Substitutions in a minibinder against PTS lactose/cellobiose transporter subunit IIA

The target is PTS lactose/cellobiose transporter subunit IIA from the Terrabacteria group.

Target sequence: MTDEEMELTCFSLITAAGAAKSLYMQAAQEASNGNFDAAEKCIKDADEALIKGHAPHTEMIQKEAAGEHTPISILLVHAEDQMVSTETFKVMAQQAIALYRRIHALEAKLGEDGSPC

Starting binder sequence: NAFLSLSSDDRSDVIRALFLALEALKSRDKDDDGKEVVREFAKLAVDFFESNQTDASEAFISDFRDFRKRVRKGGGSRDDARKILRDLLRIFF

Folding the sequences together gives this model.
Amino acid sequence: MTDEEMELTCFSLITAAGAAKSLYMQAAQEASNGNFDAAEKCIKDADEALIKGHAPHTEMIQKEAAGEHTPISILLVHAEDQMVSTETFKVMAQQAIALYRRIHALEAKLGEDGSPC
Amino acid sequence: NAFLSLSSDDRSDVIRALFLALEALKSRDKDDDGKEVVREFAKLAVDFFESNQTDASEAFISDFRDFRKRVRKGGGSRDDARKILRDLLRIFF
Repeated sequence: MTDEEMELTCFSLITAAGAAKSLYMQAAQEASNGNFDAAEKCIKDADEALIKGHAPHTEMIQKEAAGEHTPISILLVHAEDQMVSTETFKVMAQQAIALYRRIHALEAKLGEDGSPC
Repeated sequence: NAFLSLSSDDRSDVIRALFLALEALKSRDKDDDGKEVVREFAKLAVDFFESNQTDASEAFISDFRDFRKRVRKGGGSRDDARKILRDLLRIFF
């Protein structure tokens, strides 16, 4: 893999991770507003963004498993940390949706008019 | 991380600019479709930075306007797009 190809792969990973993180954050926001169908769509869209960016990463892992060494750079380490942290954002978004569903259900039982949370 | 601090709309704009930059880097410099993608990237990035970040990015915006001008005259290169992509990532990630 040339230096240029490695750089483009890293930029692609960082961009895909950024897109996914933004959508996971939006999912939590939609859930906080009571828009649970929109929140689930954001999760799906975030997952799709990661799939598009994940192929170069999977390819690198498969080459390393087959004995081909990928050079290490700070940019590659940064791209990896962006990808790994998206898993945390996904889990947190799913937990936030579950929590906001419970909050909105409790608020409905309490009868608080005009105060959705 | 400046990216995570942006509004949802601003994050979407940054991501769109990054995808356009990556698309420009995949195209050949003499390809008409590639030149158009570079031009759209230039327009979007300049409009975004002029609207949202003035002090931290004035040198970047000046260089970017020069790049857009070159693209409009039929110039501009993949190396130009790569430099600007690096700057976007440095600012926001």

All structures and binding outcomes here are computed predictions, and none has been measured in an assay.

1. What does Leu22Phe+Phe93Leu do to the starting binder? Predicted affinity falls. Leu22, in binder helix 1, lies against target Phe11 and Thr15. Phe93, at the binder's tail, covers target Ile14 and Gly18 and makes a backbone hydrogen bond to target His78. The mutant cannot be placed reliably, so crowding at 22 and lost ring surface at 93 are only possible explanations. The starting binder remains the template, the best design so far and the parent of each new mutant.

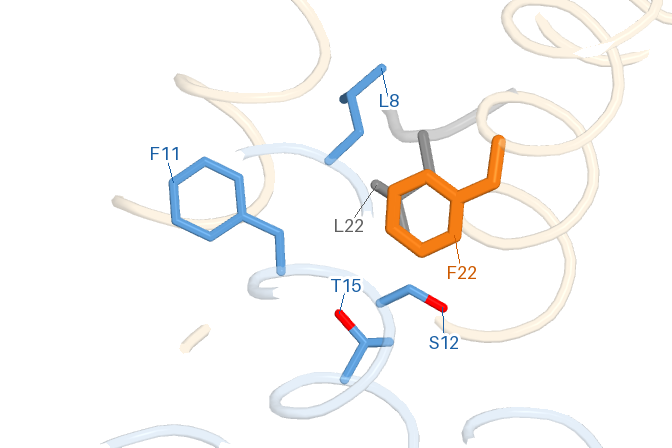
Leu22Phe near target Leu8, Phe11, Ser12 and Thr15, with the old side chain gray, the new one orange and target residues blue. Throughout, dashed lines are the polar contacts of just the one model drawn; a bond that most other predictions lack is treated as absent in the text.

2. How does Phe19Leu+Leu89Arg fare? Predicted affinity is far lower, and the template stays. Phe19, in helix 1, rests on target Thr15, while Leu89, in helix 4, meets target Phe11. No dependable binding mode emerges for the mutant. A long, charged arginine may fit poorly beside that aromatic ring, though its effect cannot be separated from the change at 19.

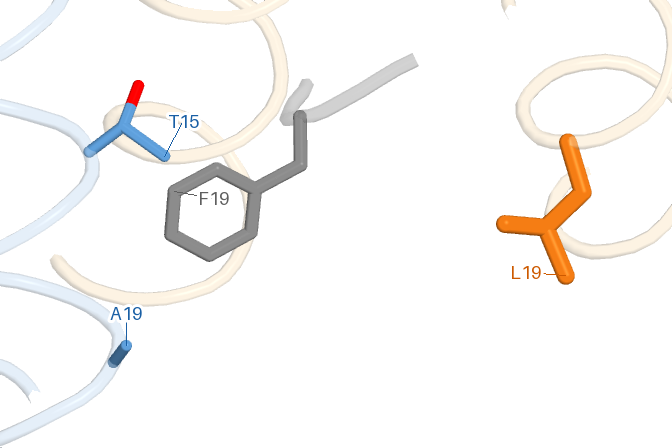
Phe19Leu near target Thr15 and Ala19, with the mutant overlaid on the template's pose.

3. What follows from Arg11Ser+Leu22Ser+Leu25Tyr, all in helix 1? The calculation strongly disfavors it, so it is dropped. Binder Arg11 hydrogen-bonds to target Ser22 and lies along target Met25, Leu22 covers target Phe11 and Thr15, and Leu25 touches target Leu8. The mutant's placement is uncertain. The serines probably give up reach and nonpolar surface, while tyrosine may need more room than is available.

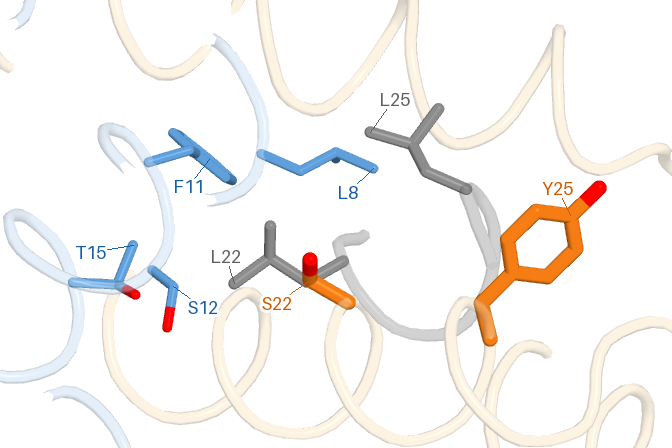
Leu22Ser+Leu25Tyr beside target Leu8, Phe11, Ser12 and Thr15.

4. What is the effect of Phe3Met+Leu18Phe? The predicted effect is strongly negative, and the template is kept. Phe3, in the binder's opening loop, sits over target Gly18 and Ser22, where glycine's lack of a side chain leaves room for a ring. Leu18, in helix 1, contacts target Thr15. Without a trustworthy model of the mutant complex, either losing the ring at 3 or adding one at 18 could be responsible.

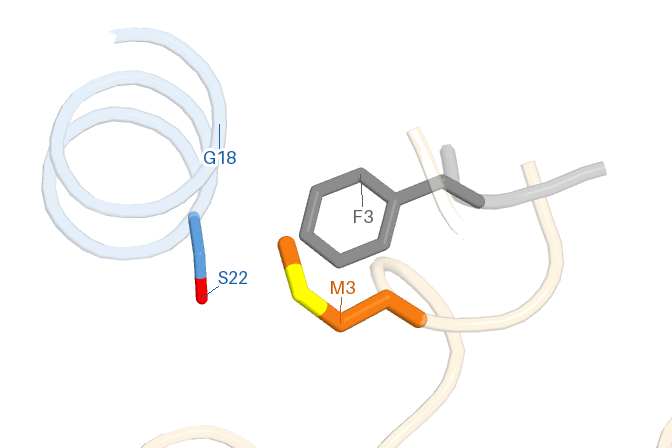
Phe3Met beside target Gly18 and Ser22.

5. How does helix 4 respond to Arg78Gln+Leu85Lys? Predicted affinity falls sharply, and neither substitution is kept. In the template, Arg78 forms a salt bridge with target Glu4, and Leu85 leans on target Phe11. The mutant finds no convincing position on the target. Glutamine cannot supply the bridge's charge, and lysine brings a charge to a nonpolar contact, so both may contribute.

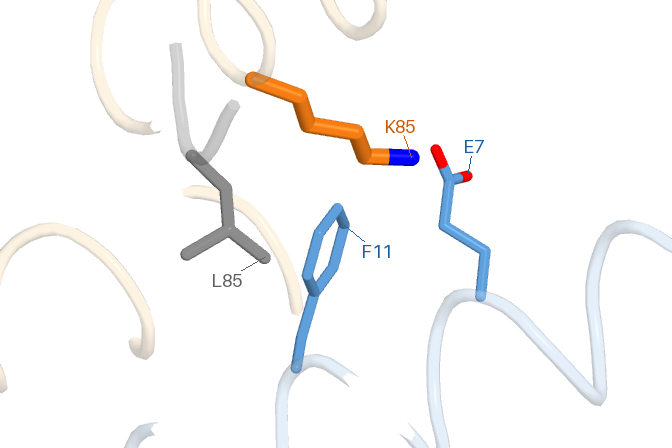
Leu85Lys near target Glu7 and Phe11, with the mutant superimposed on the template's pose.

6. What happens with Arg11Lys+Phe93Tyr? Predicted affinity is much lower, leaving the template in place. Both substitutions look conservative, yet the complex is no longer modelled with confidence. Lysine lacks the flat, multi-donor head of Arg11, which hydrogen-bonds to target Ser22. Tyrosine adds a hydroxyl to the ring lying on target Ile14 and Gly18. Either site may be sensitive to such small differences.

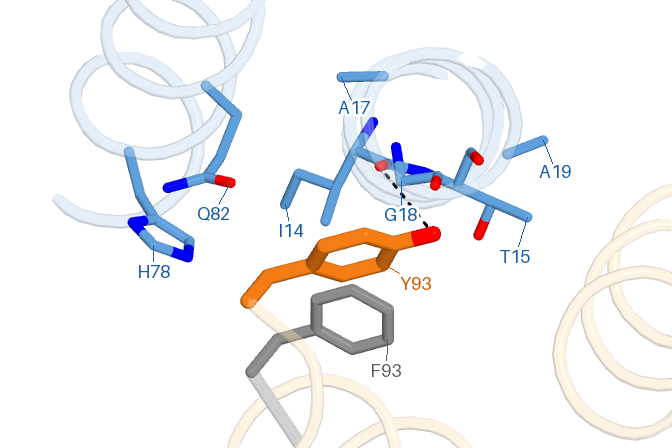
Phe93Tyr among target Ile14, Thr15, Ala17, Gly18, Ala19, His78 and Gln82.

7. What comes of Phe19Glu+Arg82Met? Predicted affinity rises, and this mutant becomes the template. Arg82, in helix 4, forms salt bridges with target Glu4 and Glu7, whereas Met82 nestles against target Glu7, Leu8 and Phe11. In helix 1, Glu19 only grazes the target's Thr15, on which Phe19 rests. A flexible nonpolar chain at 82 plausibly repays the lost bridges, though the pair is tested only together.

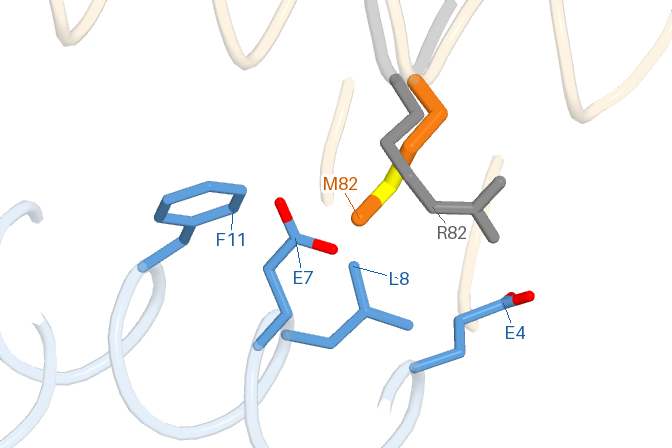
Arg82Met beside target Glu4, Glu7, Leu8 and Phe11.

8. What does Leu4Phe+Phe93Asn do at the binder's two ends? Its predicted effect is strongly negative, so the template stands. Leu4 sits against target Lys21 and Phe89, and Phe93 against target Ile14. The mutant has no reliable placement. A phenyl ring could be too bulky at 4, and small, polar asparagine is probably a poor partner for the target's isoleucine.

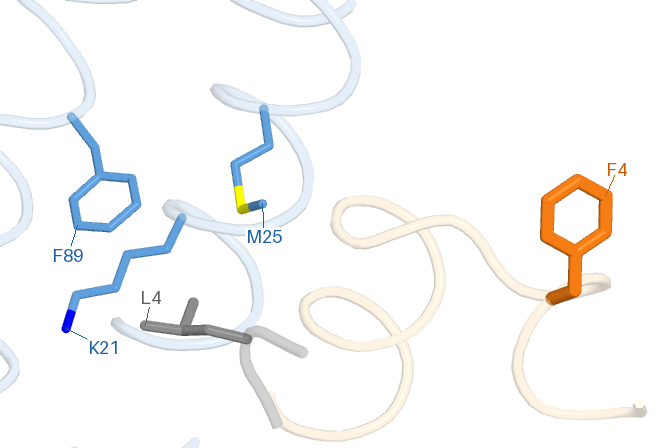
Leu4Phe near target Lys21, Met25 and Phe89, with the mutant laid over the template's pose.

9. And Phe3Thr+Phe93Asn? This pair is heavily disfavored by the calculation and is discarded. It removes the rings that cover target Gly18 and Ser22 from position 3 and target Ile14 from position 93, and the binding mode becomes uncertain. Short polar side chains probably cannot replace that surface. Asn93 also appears in the previous mutant, which makes it a suspect without isolating it.

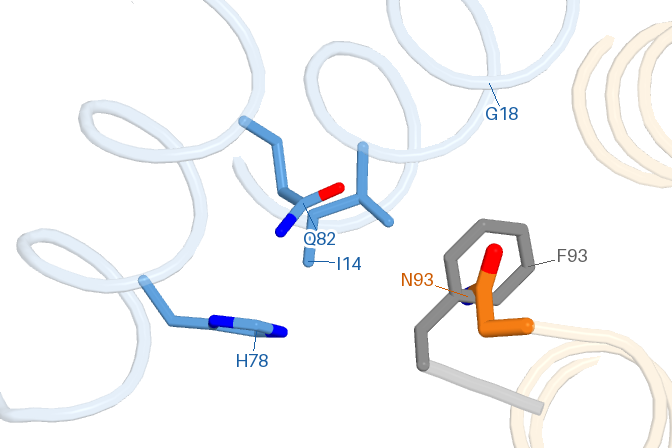
Phe93Asn near target Ile14, Gly18, His78 and Gln82, with the mutant set onto the template's pose.

10. How does Leu18Met+Leu22Val compare with the template? Predicted affinity is about the same, and the template stays. Met18 keeps leucine's contact with target Thr15. The shorter Val22 merely brushes target Phe11 and Ser12, where Leu22 sits firmly on target Phe11 and Thr15, but binder Glu19 now settles against that threonine. Helix 1 seems to tolerate modest aliphatic exchanges here.

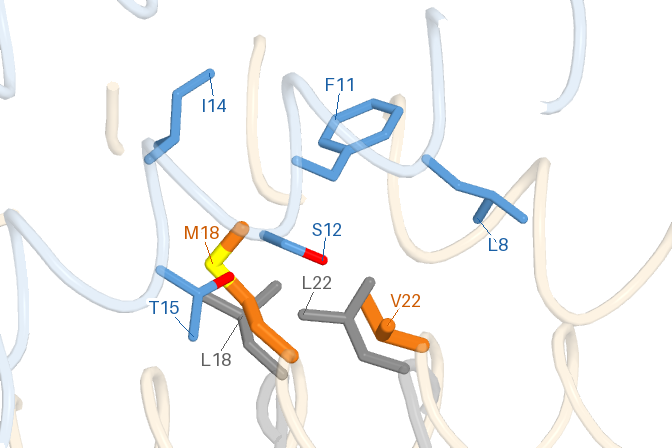
Leu18Met+Leu22Val beside target Leu8, Phe11, Ser12, Ile14 and Thr15.

11. What is the result of Phe3Gln+Arg11Tyr+Phe93Leu? Predicted affinity falls steeply, and the mutant is set aside. With no credible bound structure, only the template offers clues. The mutant gives up the ring over target Gly18, the arginine that bonds to target Ser22 and the ring on target Ile14. Each position has featured in earlier losses, and their shares cannot be separated.

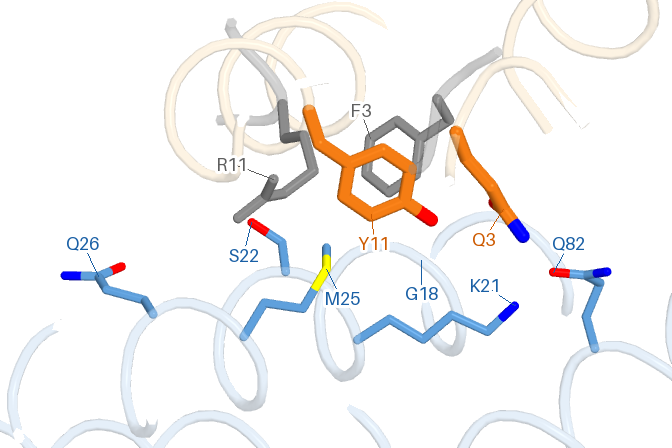
Phe3Gln+Arg11Tyr near target Gly18, Lys21, Ser22, Met25, Gln26 and Gln82.

12. Where does Phe3Tyr+Met82Leu leave the design? Predicted affinity hardly moves, so the template is retained. Tyr3 still covers target Gly18 and hydrogen-bonds to its backbone, but loses the contact with target Ser22. Leu82 only skims target Leu8, whereas Met82 reaches target Glu7, Leu8 and Phe11. Binder Ile15 gains a contact with target Thr15. Gains and losses may cancel, and the result is consistent with position 3 preferring a ring.

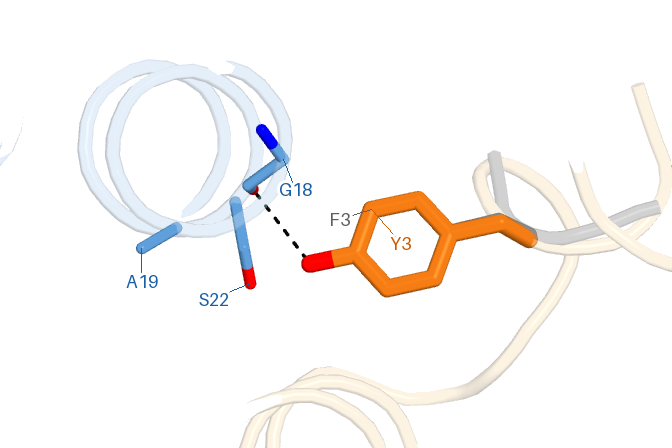
Phe3Tyr beside target Gly18, Ala19 and Ser22.

13. What does Leu89Ser+Arg90Leu do in helix 4? Predicted affinity is higher, and the mutant is the new template. Arg90 has no lasting target contact, but Leu90 tucks against target Ile74, Leu75 and His78. Ser89 still touches target Phe11 and makes a backbone hydrogen bond to target His78, while binder Phe93 loses its own. Binder Ile15 and Met82 also pick up target Thr15 and Glu4, respectively. Covering a new, largely nonpolar patch is a likely explanation, although neither substitution is tested alone.

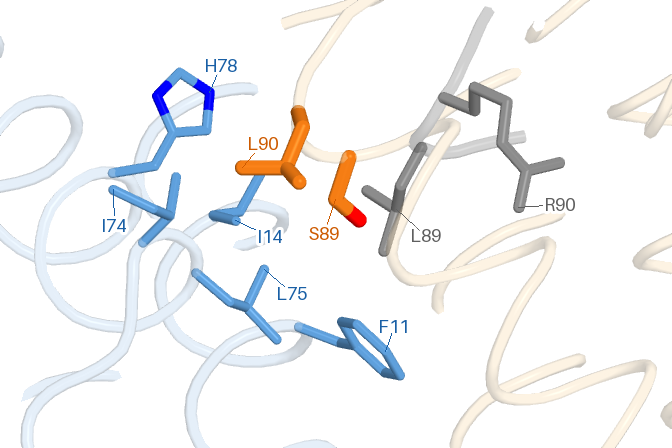
Leu89Ser+Arg90Leu beside target Phe11, Ile14, Ile74, Leu75 and His78.

14. How does Asp9Lys+Leu18Met perform? The predicted effect is neutral, and the pair is not adopted. Position 9, in helix 1, makes no persistent target contact with either charge. Met18 meets target Thr15 as leucine does, and binder Ser89 adds a contact with target Ile14. A charge reversal away from the contact surface and a similar-sized nonpolar exchange apparently matter little.

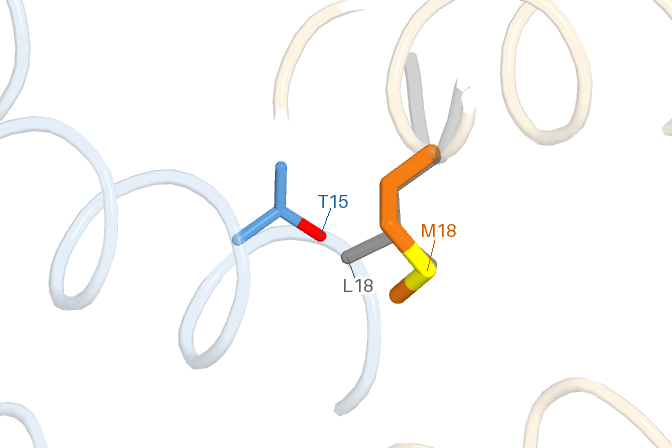
Leu18Met beside target Thr15.

15. What about Ile15Val+Leu22Ile? Predicted affinity is essentially level, and the template carries on. In helix 1, Ile15 spans target Thr15, Gly18 and Ala19, while the smaller Val15 reaches only the alanine. Ile22 preserves leucine's contact with target Phe11, and binder Ser89 again gains target Ile14. Both positions remain aliphatic, which may be why the reduced coverage costs little.

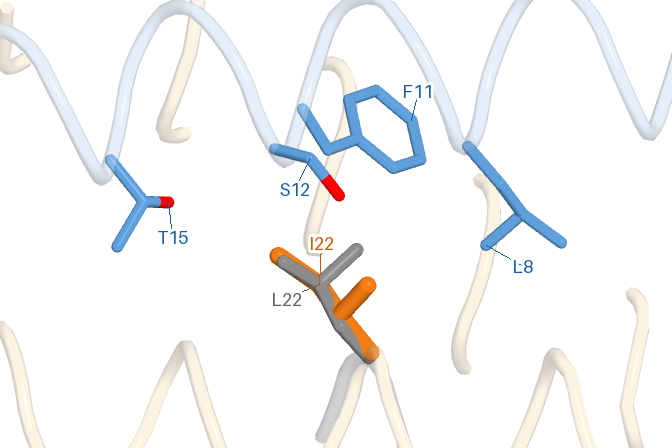
Leu22Ile beside target Leu8, Phe11, Ser12 and Thr15.

16. How does the calculation treat Arg86Leu+Leu90Phe? It is disfavored, and the template stays. Arg86, in helix 4, forms a salt bridge with target Glu7 and lies against target Phe11. Leu86 gives up both and touches target Leu75 instead. Phe90 meets the same target residues as Leu90, namely Ile74, Leu75 and His78, and binder Met82 loses target Glu4. The contacts point toward losing Arg86 as the cost, though a poorer fit of the ring is possible.

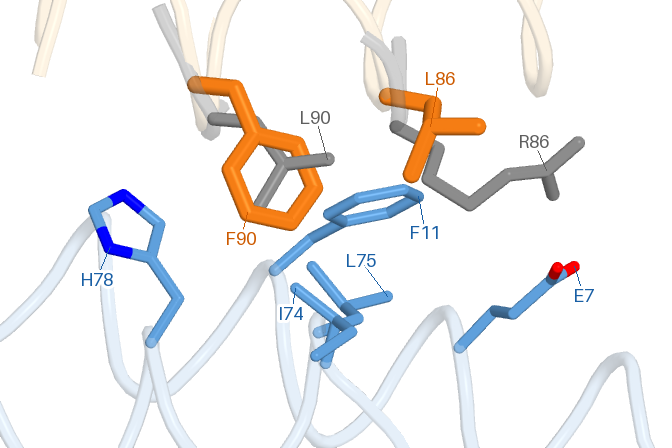
Arg86Leu+Leu90Phe beside target Glu7, Phe11, Ile74, Leu75 and His78.

17. What does Leu85Thr+Phe93Tyr yield? Predicted affinity is far lower, so neither substitution goes forward. In the template, Leu85 touches target Phe11, while Phe93 lies on target Ile14 and makes a backbone hydrogen bond to target Gln82. The mutant cannot be positioned with confidence. Both substitutions bring a hydroxyl to a nonpolar contact, and threonine also shortens the reach, so either could weaken the fit.

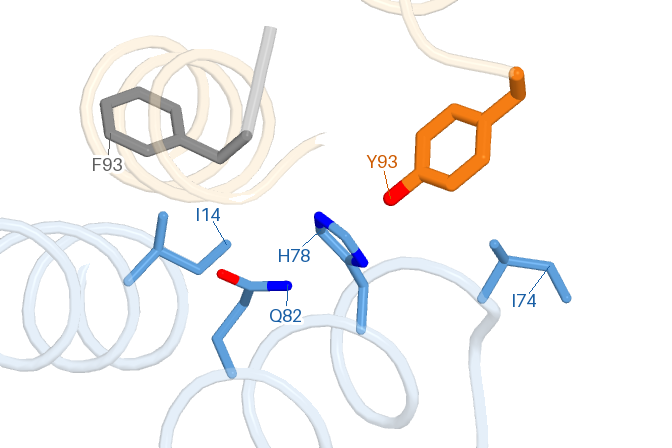
Phe93Tyr near target Ile14, Ile74, His78 and Gln82, with the mutant overlaid on the template's pose.

18. What is the effect of Ser8Ala+Leu18Met+Asp55Pro? The predicted effect is positive, and all three pass into the template. In helix 1, Ala8 replaces serine's hydrogen bond to target Gln26 with simple packing, and Met18 reaches target Phe11 as well as Thr15. Position 55, in helix 3, has no steady target contact before or after. Met18 also occurs in two neutral mutants, so its wider reach is not an established cause. Alanine's preference for helices might help, but the contacts do not settle the matter.

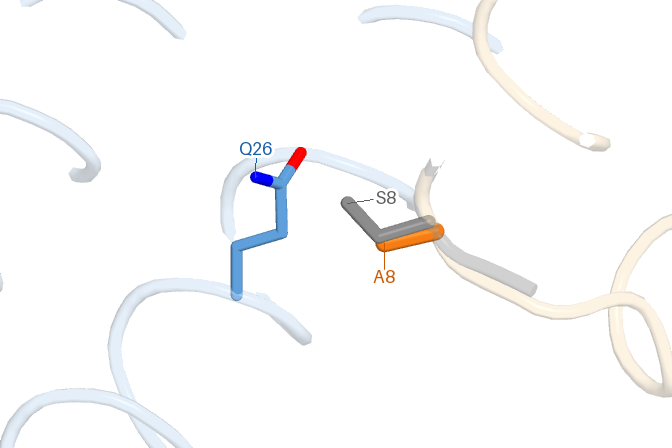
Ser8Ala beside target Gln26.

19. How does Gly75Lys+Arg78Ser+Asp87Ser fare? Predicted affinity falls, and the template is unchanged. Binder positions 75, in a loop, and 87, in helix 4, stay clear of the target in both designs. Ser78 loses arginine's salt bridge to target Glu4 and makes no replacement contact, and binder Met82 also lets go of that glutamate. The missing bridge is the likeliest cause, in keeping with the earlier Gln78 mutant, though replacing a loop glycine could also matter.

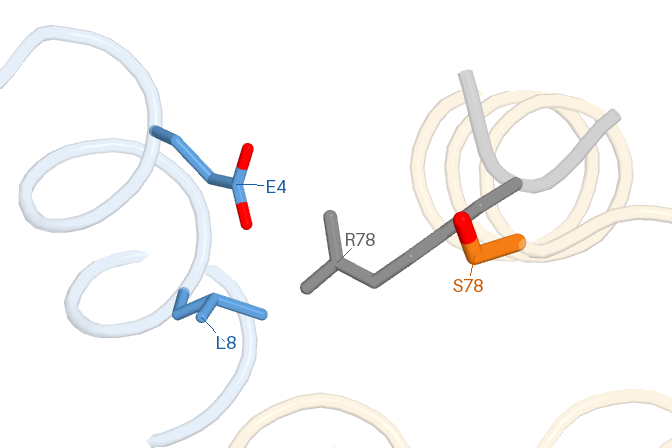
Arg78Ser near target Glu4 and Leu8.

The best design is mutant 18, whose predicted affinity is far higher than the starting binder's and whose interface is modelled with confidence. It carries Ser8Ala+Leu18Met+Phe19Glu+Asp55Pro+Arg82Met+Leu89Ser+Arg90Leu.

Final binder sequence: NAFLSLSADDRSDVIRAMELALEALKSRDKDDDGKEVVREFAKLAVDFFESNQTPASEAFISDFRDFRKRVRKGGGSRDDAMKILRDLSLIFF

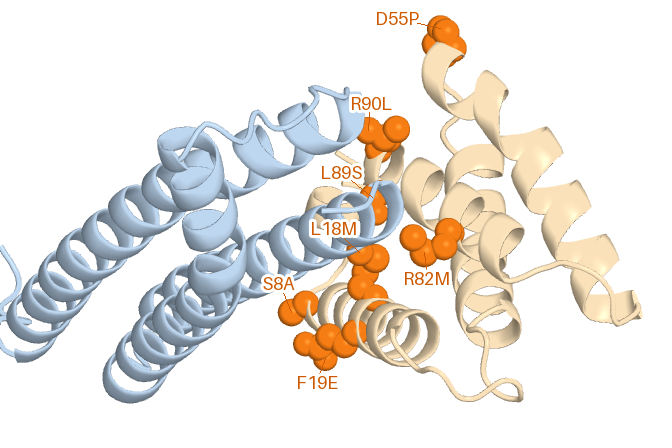
The whole final complex, with the target pale blue, the binder pale orange and the side chains that differ from the start as orange spheres.

What does this target want from a binder? The predictions favor nonpolar cover for target Leu8, Phe11 and Thr15, supplied mainly by binder helices 1 and 4. Aliphatic side chains suit binder positions 15, 18, 22 and 25, with some freedom of shape at the first three. The best design pairs Met82 with Leu85 around target Phe11, and a small Ser89 with Leu90, which reaches target Ile74, Leu75 and His78.

Around this center, the predictions favor keeping binder Arg78 and Arg86 opposite target Glu4 and Glu7, and binder Arg11 against target Ser22 and Met25. At the binder's ends they favor an aromatic ring at 3 over target Gly18, leucine at 4 against target Lys21 and Phe89, and phenylalanine at 93 on target Ile14.

Every mutant that replaces binder Leu4, Arg11, Arg78, Leu85, Arg86 or Phe93 has lower predicted affinity. So does every mutant with a nonaromatic residue at 3, a ring at 18, 22 or 25, serine at 22 or arginine at 89. These are the changes to avoid, with the caution that each is tested only alongside other substitutions.